Biochemist: The surface this minibinder covers is a patch of helices and adjoining loops on an Actinomycetes DNA-binding ferritin-like protein of the Dps family.

The target sequence is: MSALIEKVVGDIGEKKRWQQYRARVRELPPGHRTAVEALERYLLRRGAITEGGVLVDLHEELVGTFEQAASRGTPIGEVVGADPVRFAEVLLGGYAAGEWIAGERQRLVAAFAAAQAQDGAAS

The 78-residue starting binder is: MTAEELAALFAAGQRDDAAMERFERELERYRREKLRTMSVAEAEASVAAEVKREYDEHYPGVAGGMIELILWDLPDND

In silico complex, binder last:
């Protein structure tokens, strides 16, 4: 129950950040908004991320990049370069690798908590 | 619709926009049932955990995070 309460509180914050992300995308100039929406579809369907919070982090970086470009007058082609797929994969790589190892780290921590409980019970 | 059926529909939706649209509607219905007994935040956490568990168990890979974002995008039922 305590773990569920903490999960729910964390999810409320992540959901709020996601809703704010949606509003930030809507405020982009039309060309930049179209580019972000196309990248969004690719990243979500690419399917490398298991946690919604990590996806929120990734999308906040995405929209922030295009907000900065819009404020500077940078064309979307200059932002992503000649290969938007490569742009998306580079962005994704920073989050997918971190999520995978974070999961393994959490598994290790949990395993040691259980082992310590077993050791303490045997003592 | 069960969490296992929802996971299957999500998997189909990765390649089929109509299946994804149906997943969104069925996910909204699944959430609505939870809302009868718990808060929105509790219902969404419960739905996400159930569907992601079924998805991860039957469709090996790392793709479950999209389920949470879809759930958070669903229209309010109030």
């Amino acid at each position: 129950m305590s773990a569920l309460i903490e999960k729910v509180v964390g999810d409320i914050g992540e959901k709020k950040r996601w809703q704010q992300y949606r509003a930030r995308v809507r405020e982009l100039p039309p060309g930049h908004r179209t580019a972000v929406e196309a990248l969004e579809r690719y990243l979500l369907r690419r399917g490398a991320i298991t946690e919604g919070g990590v996806l929120v982090d990734l999308h906040e970086e995405l929209v922030g990049t295009f907000e900065q470009a819009a404020s500077r007058g940078t064309p979307i082609g200059e932002v992503v370069g000649a290969d938007p797929v490569r742009f998306a994969e580079v962005l994704l790589g920073g989050y997918a690798a971190g999520e995978w190892i974070a999961g393994e780290r959490q598994r290790l921590v949990a395993a040691f908590a259980a082992a310590q409980a077993q050791d303490g019970a045997a003592s | 619709m069960t969490a296992e059926e929802l996971a299957a529909l999500f998997a189909a939706g990765q390649r089929d926009d109509a299946a994804m649209e149906r997943f969104e509607r069925e996910l909204e219905r699944y959430r609505r049932e939870k809302l009868r007994t718990m808060s929105v935040a509790e219902a969404e956490a419960s739905v996400a955990a159930e569907v992601k568990r079924e998805y991860d168990e039957h469709y090996p890979g790392v793709a479950g995070g999209m389920i949470e974002l879809i759930l958070w995008d669903l229209p309010d039922n109030d």

How do they meet?

Structural biologist: All structures and binding changes here are computed predictions, not observations. The binder's fourth helix lays Leu69 and Trp72 against target Trp18, while binder Ala63 and Gly65 hydrogen-bond to the backbone of the target's Gly47 to Thr50 loop. The binder's second and third helices add salt bridges.

Biochemist: Does Glu44Asp + Val62Ile + Asp73Thr in the binder improve, impair or maintain binding?

Structural biologist: It is predicted to impair it, so the starting design stays. Thr73 keeps the hydrogen bond to target Trp18 but loses the salt bridge to Arg22. That may be the cost, since Asp44 still pairs with target Lys15 and position 62 remains peripheral.

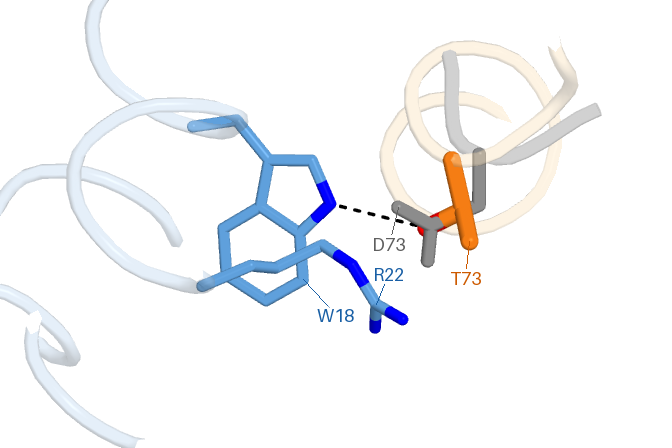
Asp73Thr, with the old side chain gray, the new one orange, and target Trp18 and Arg22 blue. Each close-up shows one of several predicted models, with close polar atoms joined by dashes; the text counts only contacts that most of the models share.

Biochemist: Summarise the consequence of Lys52Ala + Gly65Asp + Trp72Ile.

Structural biologist: Greatly reduced predicted binding, with no reliable placement of the binder. The substitutions remove Lys52's salt bridge to target Glu51 and the broad Trp72 ring that rests against the target helix from Asp11 to Trp18. They also add bulk at Gly65, so the blame cannot be divided.

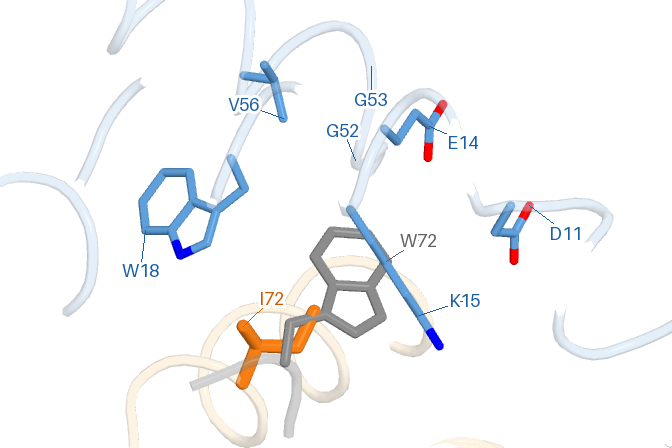
Trp72Ile beside target Asp11, Glu14, Lys15 and Trp18.

Biochemist: How does Glu44Tyr + Ala45Met + Gly65Leu compare with the start?

Structural biologist: Its predicted affinity falls far short, and its docking is uncertain. Gly65 hydrogen-bonds to the backbone of target Ile49 and Thr50, an approach that probably leaves no room for leucine, though the two third-helix substitutions may contribute.

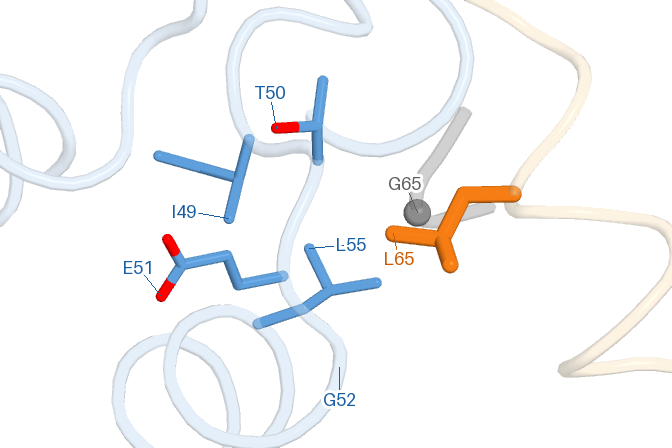
Gly65Leu beside target Ile49, Thr50 and Glu51.

Biochemist: Does Asp73Ala alone do anything?

Structural biologist: Yes, it sharply weakens modelled binding, leaving no dependable pose. Alanine can neither hydrogen-bond to target Trp18 nor pair with Arg22, which suggests that this aspartate anchors the fourth helix.

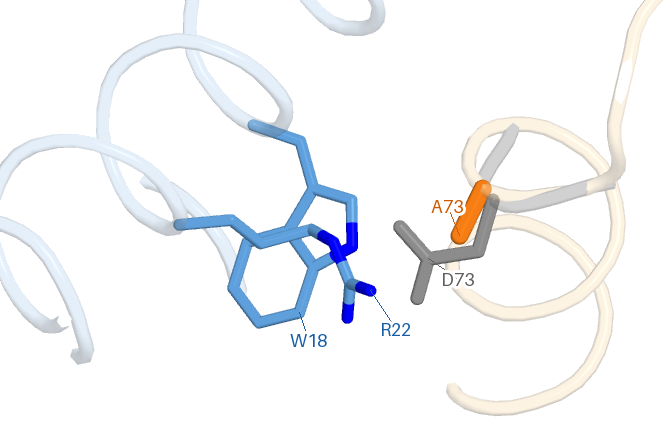
Asp73Ala beside target Trp18 and Arg22.

Biochemist: Estimate the effect of Glu28Arg + Glu44Asn + Ala49Glu.

Structural biologist: It is expected to improve binding, and becomes the best design so far. The contacts don't explain it well: positions 28 and 49 have no lasting target partner, and Asn44 gives up the salt bridge to target Lys15. Elsewhere, binder Arg31 no longer sits near that like-charged lysine, and Trp72 gains contact with target Val56.

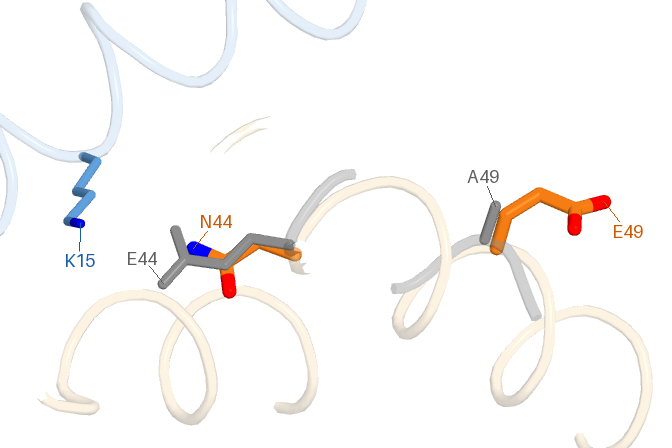
Glu44Asn + Ala49Glu with target Lys15.

Biochemist: Building on that, what follows from Ala63Ser + Gly65Asn + Glu68Ala?

Structural biologist: Much reduced binding in the prediction, and no well-defined complex. Ala63 and Gly65 fit closely against the target loop, where larger polar groups may interfere. Ala68 also cannot keep glutamate's salt bridge to target Lys7.

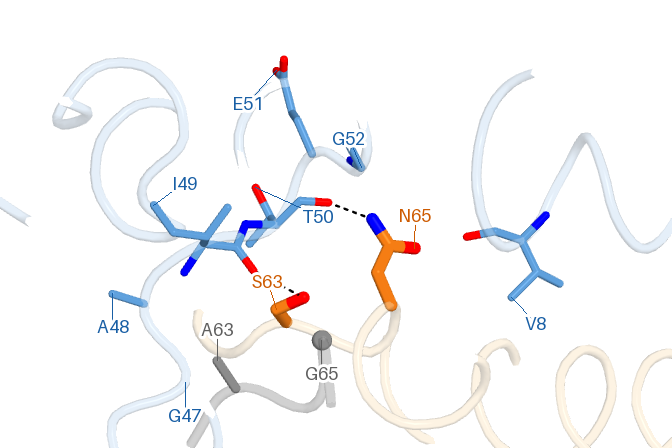
Ala63Ser + Gly65Asn along target Gly47 to Gly52.

Biochemist: How does Gly64Gln + Asp73Met measure up?

Structural biologist: It falls far below the best design so far in computed affinity, without a trustworthy pose. Gly64 only grazes the target loop. Methionine, like alanine, lacks Asp73's polar links to target Trp18 and Arg22, which could be enough to explain it.

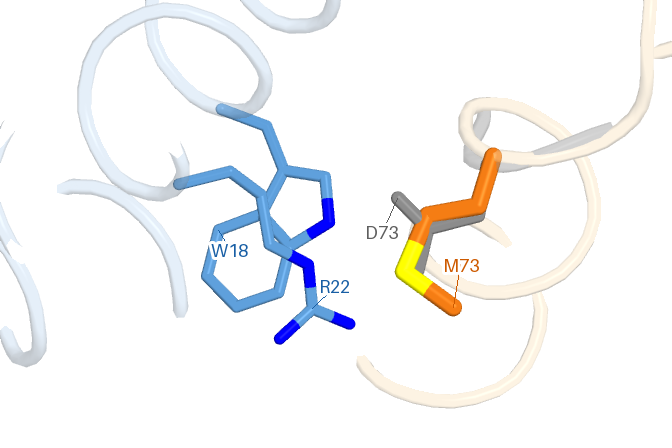
Asp73Met, overlaid on the earlier design's pose, with target Trp18 and Arg22.

Biochemist: Does Tyr55Leu affect binding at all?

Structural biologist: Yes, it strengthens predicted binding and is carried forward. Neither side chain at this third-helix position steadily touches the target, and binder Ala63 even loses its hydrogen bond to target Gly47. The contacts offer no explanation; better packing within the binder is one guess.

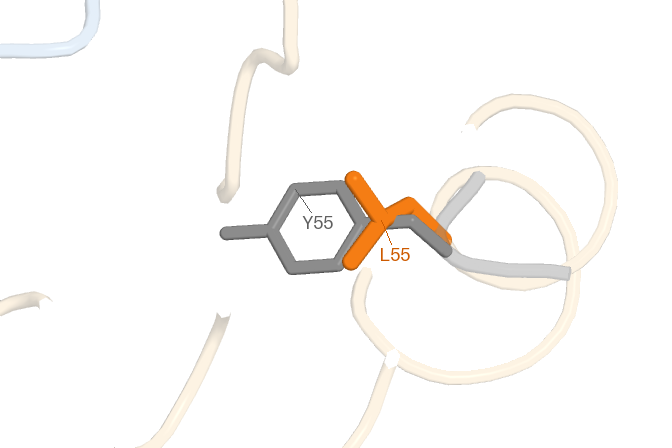
Tyr55Leu, with no target residue near enough to draw.

Biochemist: What is your estimate for Ala41Ser + Glu42Ser?

Structural biologist: Computed binding is maintained, and the pair is not kept. Position 41 still rests on target Ile12 and position 42 still skims Val8, so serine seems tolerated at both.

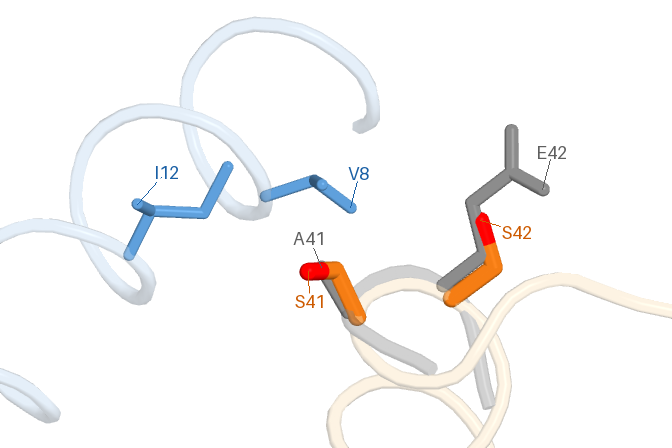
Ala41Ser + Glu42Ser beside target Val8 and Ile12.

Biochemist: Sum up Gln14Leu + Ala45Leu.

Structural biologist: Enhanced predicted binding, making this the best design so far. Glancing contacts become real packing: Leu14, in the first helix, against target Arg45, and Leu45, in the third, against target Lys7, Val8 and Asp11. Charged residues have hydrocarbon stems that leucine can cover, so either substitution may help. Binder Met20 also meets target Arg45, and Ala63 regains its bond to target Gly47.

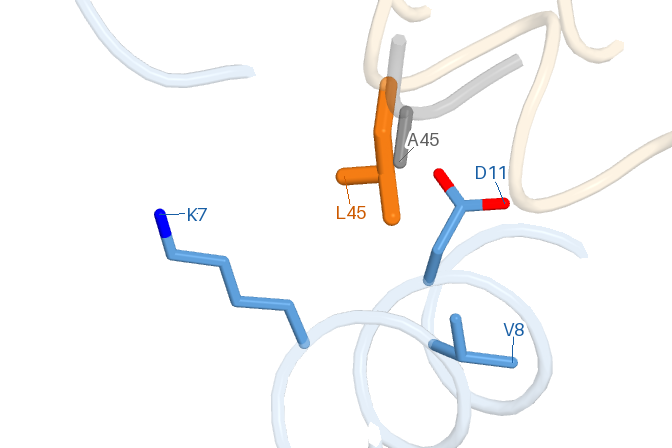
Ala45Leu beside target Lys7, Val8 and Asp11.

Biochemist: How does Leu45Ile + Glu68Lys + Leu69Lys compare with that?

Structural biologist: Its modelled affinity is far lower. Ile45 keeps the same partners and Lys68 gains a salt bridge to target Asp11, but Lys69 puts a charge against hydrophobic target Trp18 and Leu55, a plausible penalty. Binder Lys52 and Gly65 also lose their hydrogen bonds to target Thr50.

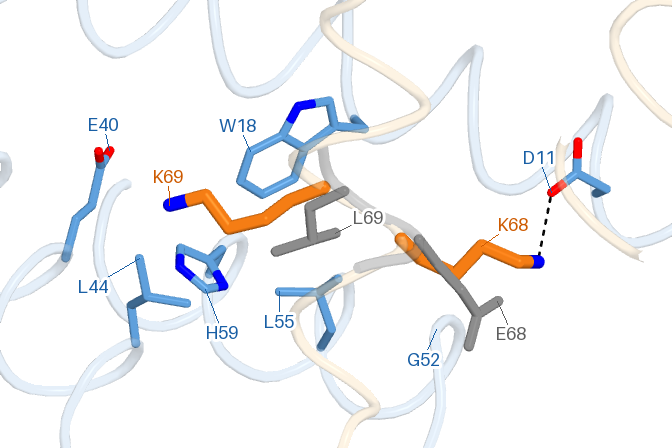
Glu68Lys + Leu69Lys among target Asp11, Trp18, Leu44 and Leu55.

Biochemist: Does Ala41Ser + Leu45Pro + Val62Asp change anything?

Structural biologist: Yes, it greatly weakens predicted binding. Asp62 gains backbone hydrogen bonds to target Ala48 and Ile49, but positions 41 and 45 both let go of the target. Since Ser41 is tolerated in an earlier design, I suspect proline distorts the third helix.

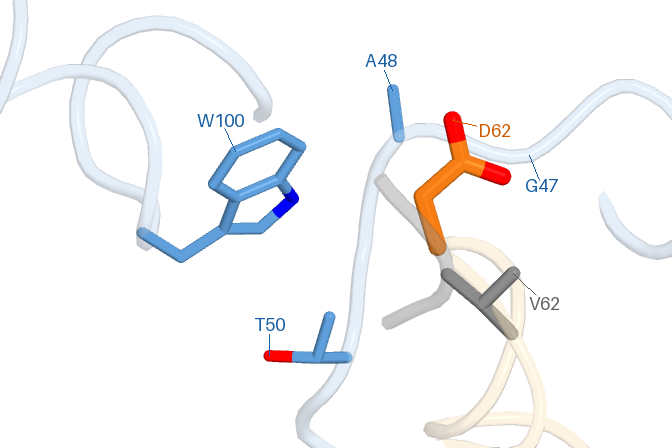
Val62Asp beside target Gly47, Ala48, Thr50 and Trp100.

Biochemist: Would Glu42Arg + Gly65Leu + Leu69Arg help, hurt or neither?

Structural biologist: It is expected to hurt badly, and no convincing arrangement emerges. Glu42 is marginal to the interface, so the likelier causes are crowding at Gly65 and a charge where Leu69 nestles among target Trp18, Leu44 and Leu55.

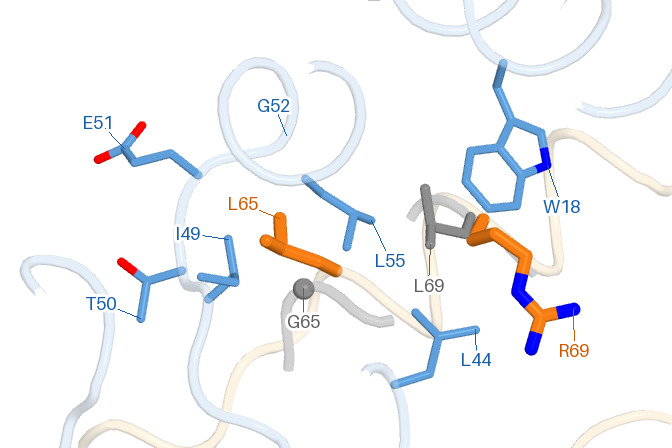
Gly65Leu + Leu69Arg among target Trp18, Leu44, Ile49, Thr50 and Leu55.

Biochemist: What is the consequence of Val62Arg?

Structural biologist: Essentially unaltered predicted binding, so valine stays. Either residue merely brushes target Gly47, suggesting that this loop side chain contributes little.

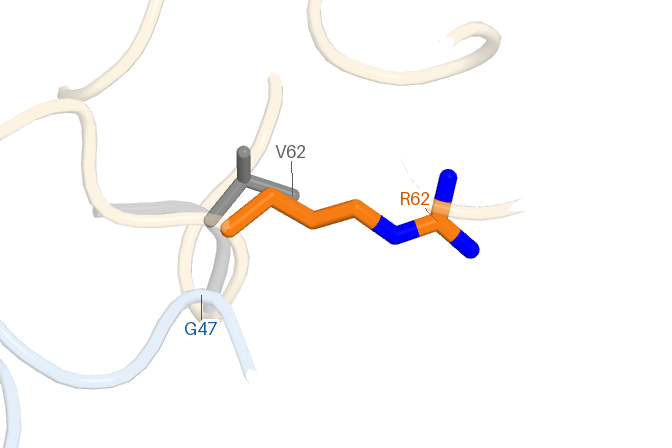
Val62Arg beside target Gly47.

Biochemist: Where does Leu14Thr + Met66Gly stand against the best design so far?

Structural biologist: It matches it closely in computed affinity, without replacing it. Thr14 still lies against target Arg45, while Gly66 gives up most of methionine's contact with target Leu44. That packing appears dispensable, at least in this combination.

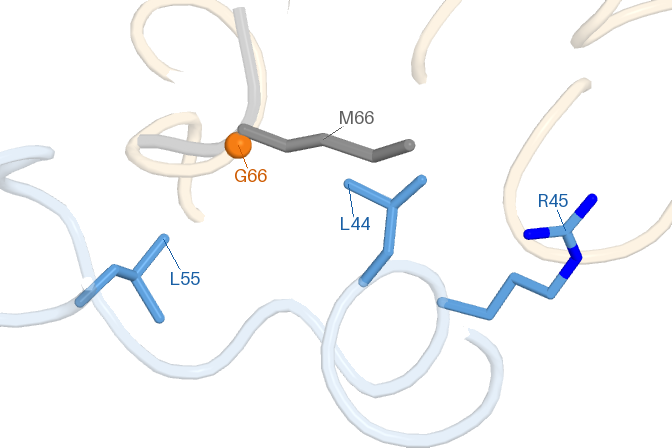
Met66Gly beside target Leu44, Arg45 and Leu55.

Biochemist: Does Leu14Asp + Gly61Met make any difference?

Structural biologist: Yes, it weakens modelled binding. Met61 gains packing against target Trp100, but Asp14 hardly reaches target Arg45 and forms no salt bridge. Covering that arginine may matter more than offering an opposite charge, although losing the loop glycine could also cost something.

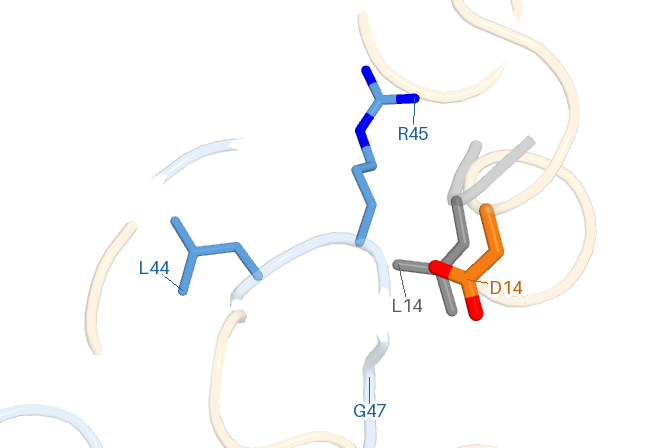
Leu14Asp beside target Leu44, Arg45 and Gly47.

Biochemist: Estimate what Ala63Ile does.

Structural biologist: It severely impairs predicted binding. Isoleucine still touches target Thr50 and Trp100, but loses Ala48, Ile49 and the backbone bond to Gly47. Binder Gly65 also loses its bond to target Thr50. The branched side chain probably wedges the backbones apart.

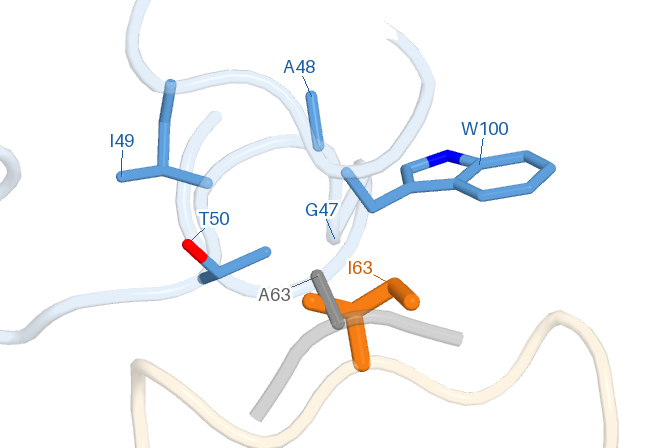
Ala63Ile beside target Gly47 to Thr50 and Trp100.

Biochemist: Summarise Asn44Asp + Leu45His.

Structural biologist: Computed binding is about unchanged, and neither is adopted. Asp44 stays at the fringe. His45 keeps target Lys7 and Val8 and trades Asp11 for Leu4, so this site seems to accept more than one bulky side chain.

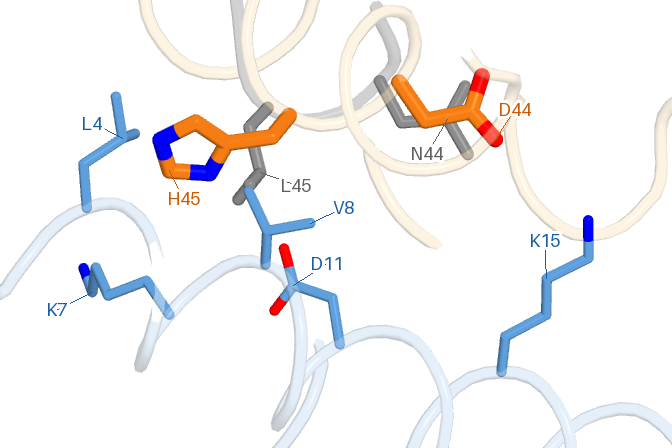
Asn44Asp + Leu45His beside target Leu4, Lys7, Val8, Asp11 and Lys15.

Biochemist: How does Ala41Asn + Gly61Ile compare?

Structural biologist: It falls far short in predicted affinity, despite new hydrogen bonds from Asn41 to target Lys15 and from Ile61 to target Trp100. Binder Leu45 loses its packing on target Asp11, Trp72 its hydrogen bond to that residue, and Leu69 its contact with target Leu44. The larger side chains may shift the binder off its seat.

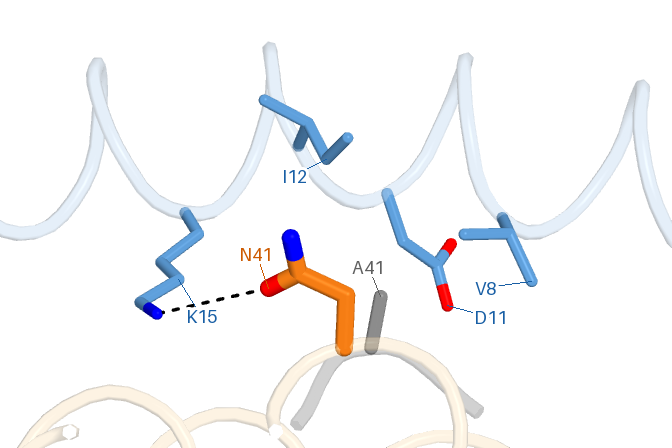
Ala41Asn beside target Val8, Asp11, Ile12 and Lys15.

Biochemist: Which design comes out best overall?

Structural biologist: The one carrying Gln14Leu + Glu28Arg + Glu44Asn + Ala45Leu + Ala49Glu + Tyr55Leu. It is predicted to bind far better than the start, with a confidently modelled interface.

Its sequence is: MTAEELAALFAAGLRDDAAMERFERELRRYRREKLRTMSVAEANLSVAEEVKRELDEHYPGVAGGMIELILWDLPDND

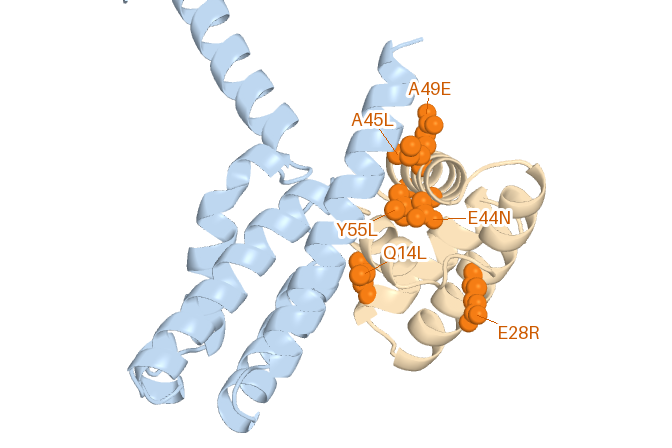
The whole complex, with the target pale blue, the binder pale orange, and side chains that differ from the start as orange spheres.

Biochemist: What does this target want from a binder?

Structural biologist: The predictions favor a small residue at binder position 63, against the target loop, and aspartate at 73, facing target Trp18 and Arg22. Single substitutions support both. They also favor glycine at 65, with leucine at 69 and tryptophan at 72 around target Trp18, though that evidence comes from combined substitutions.

Around this core, they favor side chains that pack, such as leucine, at binder positions 14 and 45, and leucine over tyrosine at 55, away from the interface. Positions 62 and 66 look more forgiving. They argue against bulk at 63 or 65, positive charge at 69, proline at 45, and possibly large residues at 61. A new salt bridge or hydrogen bond is no assurance of better predicted binding when existing contacts are lost along the way.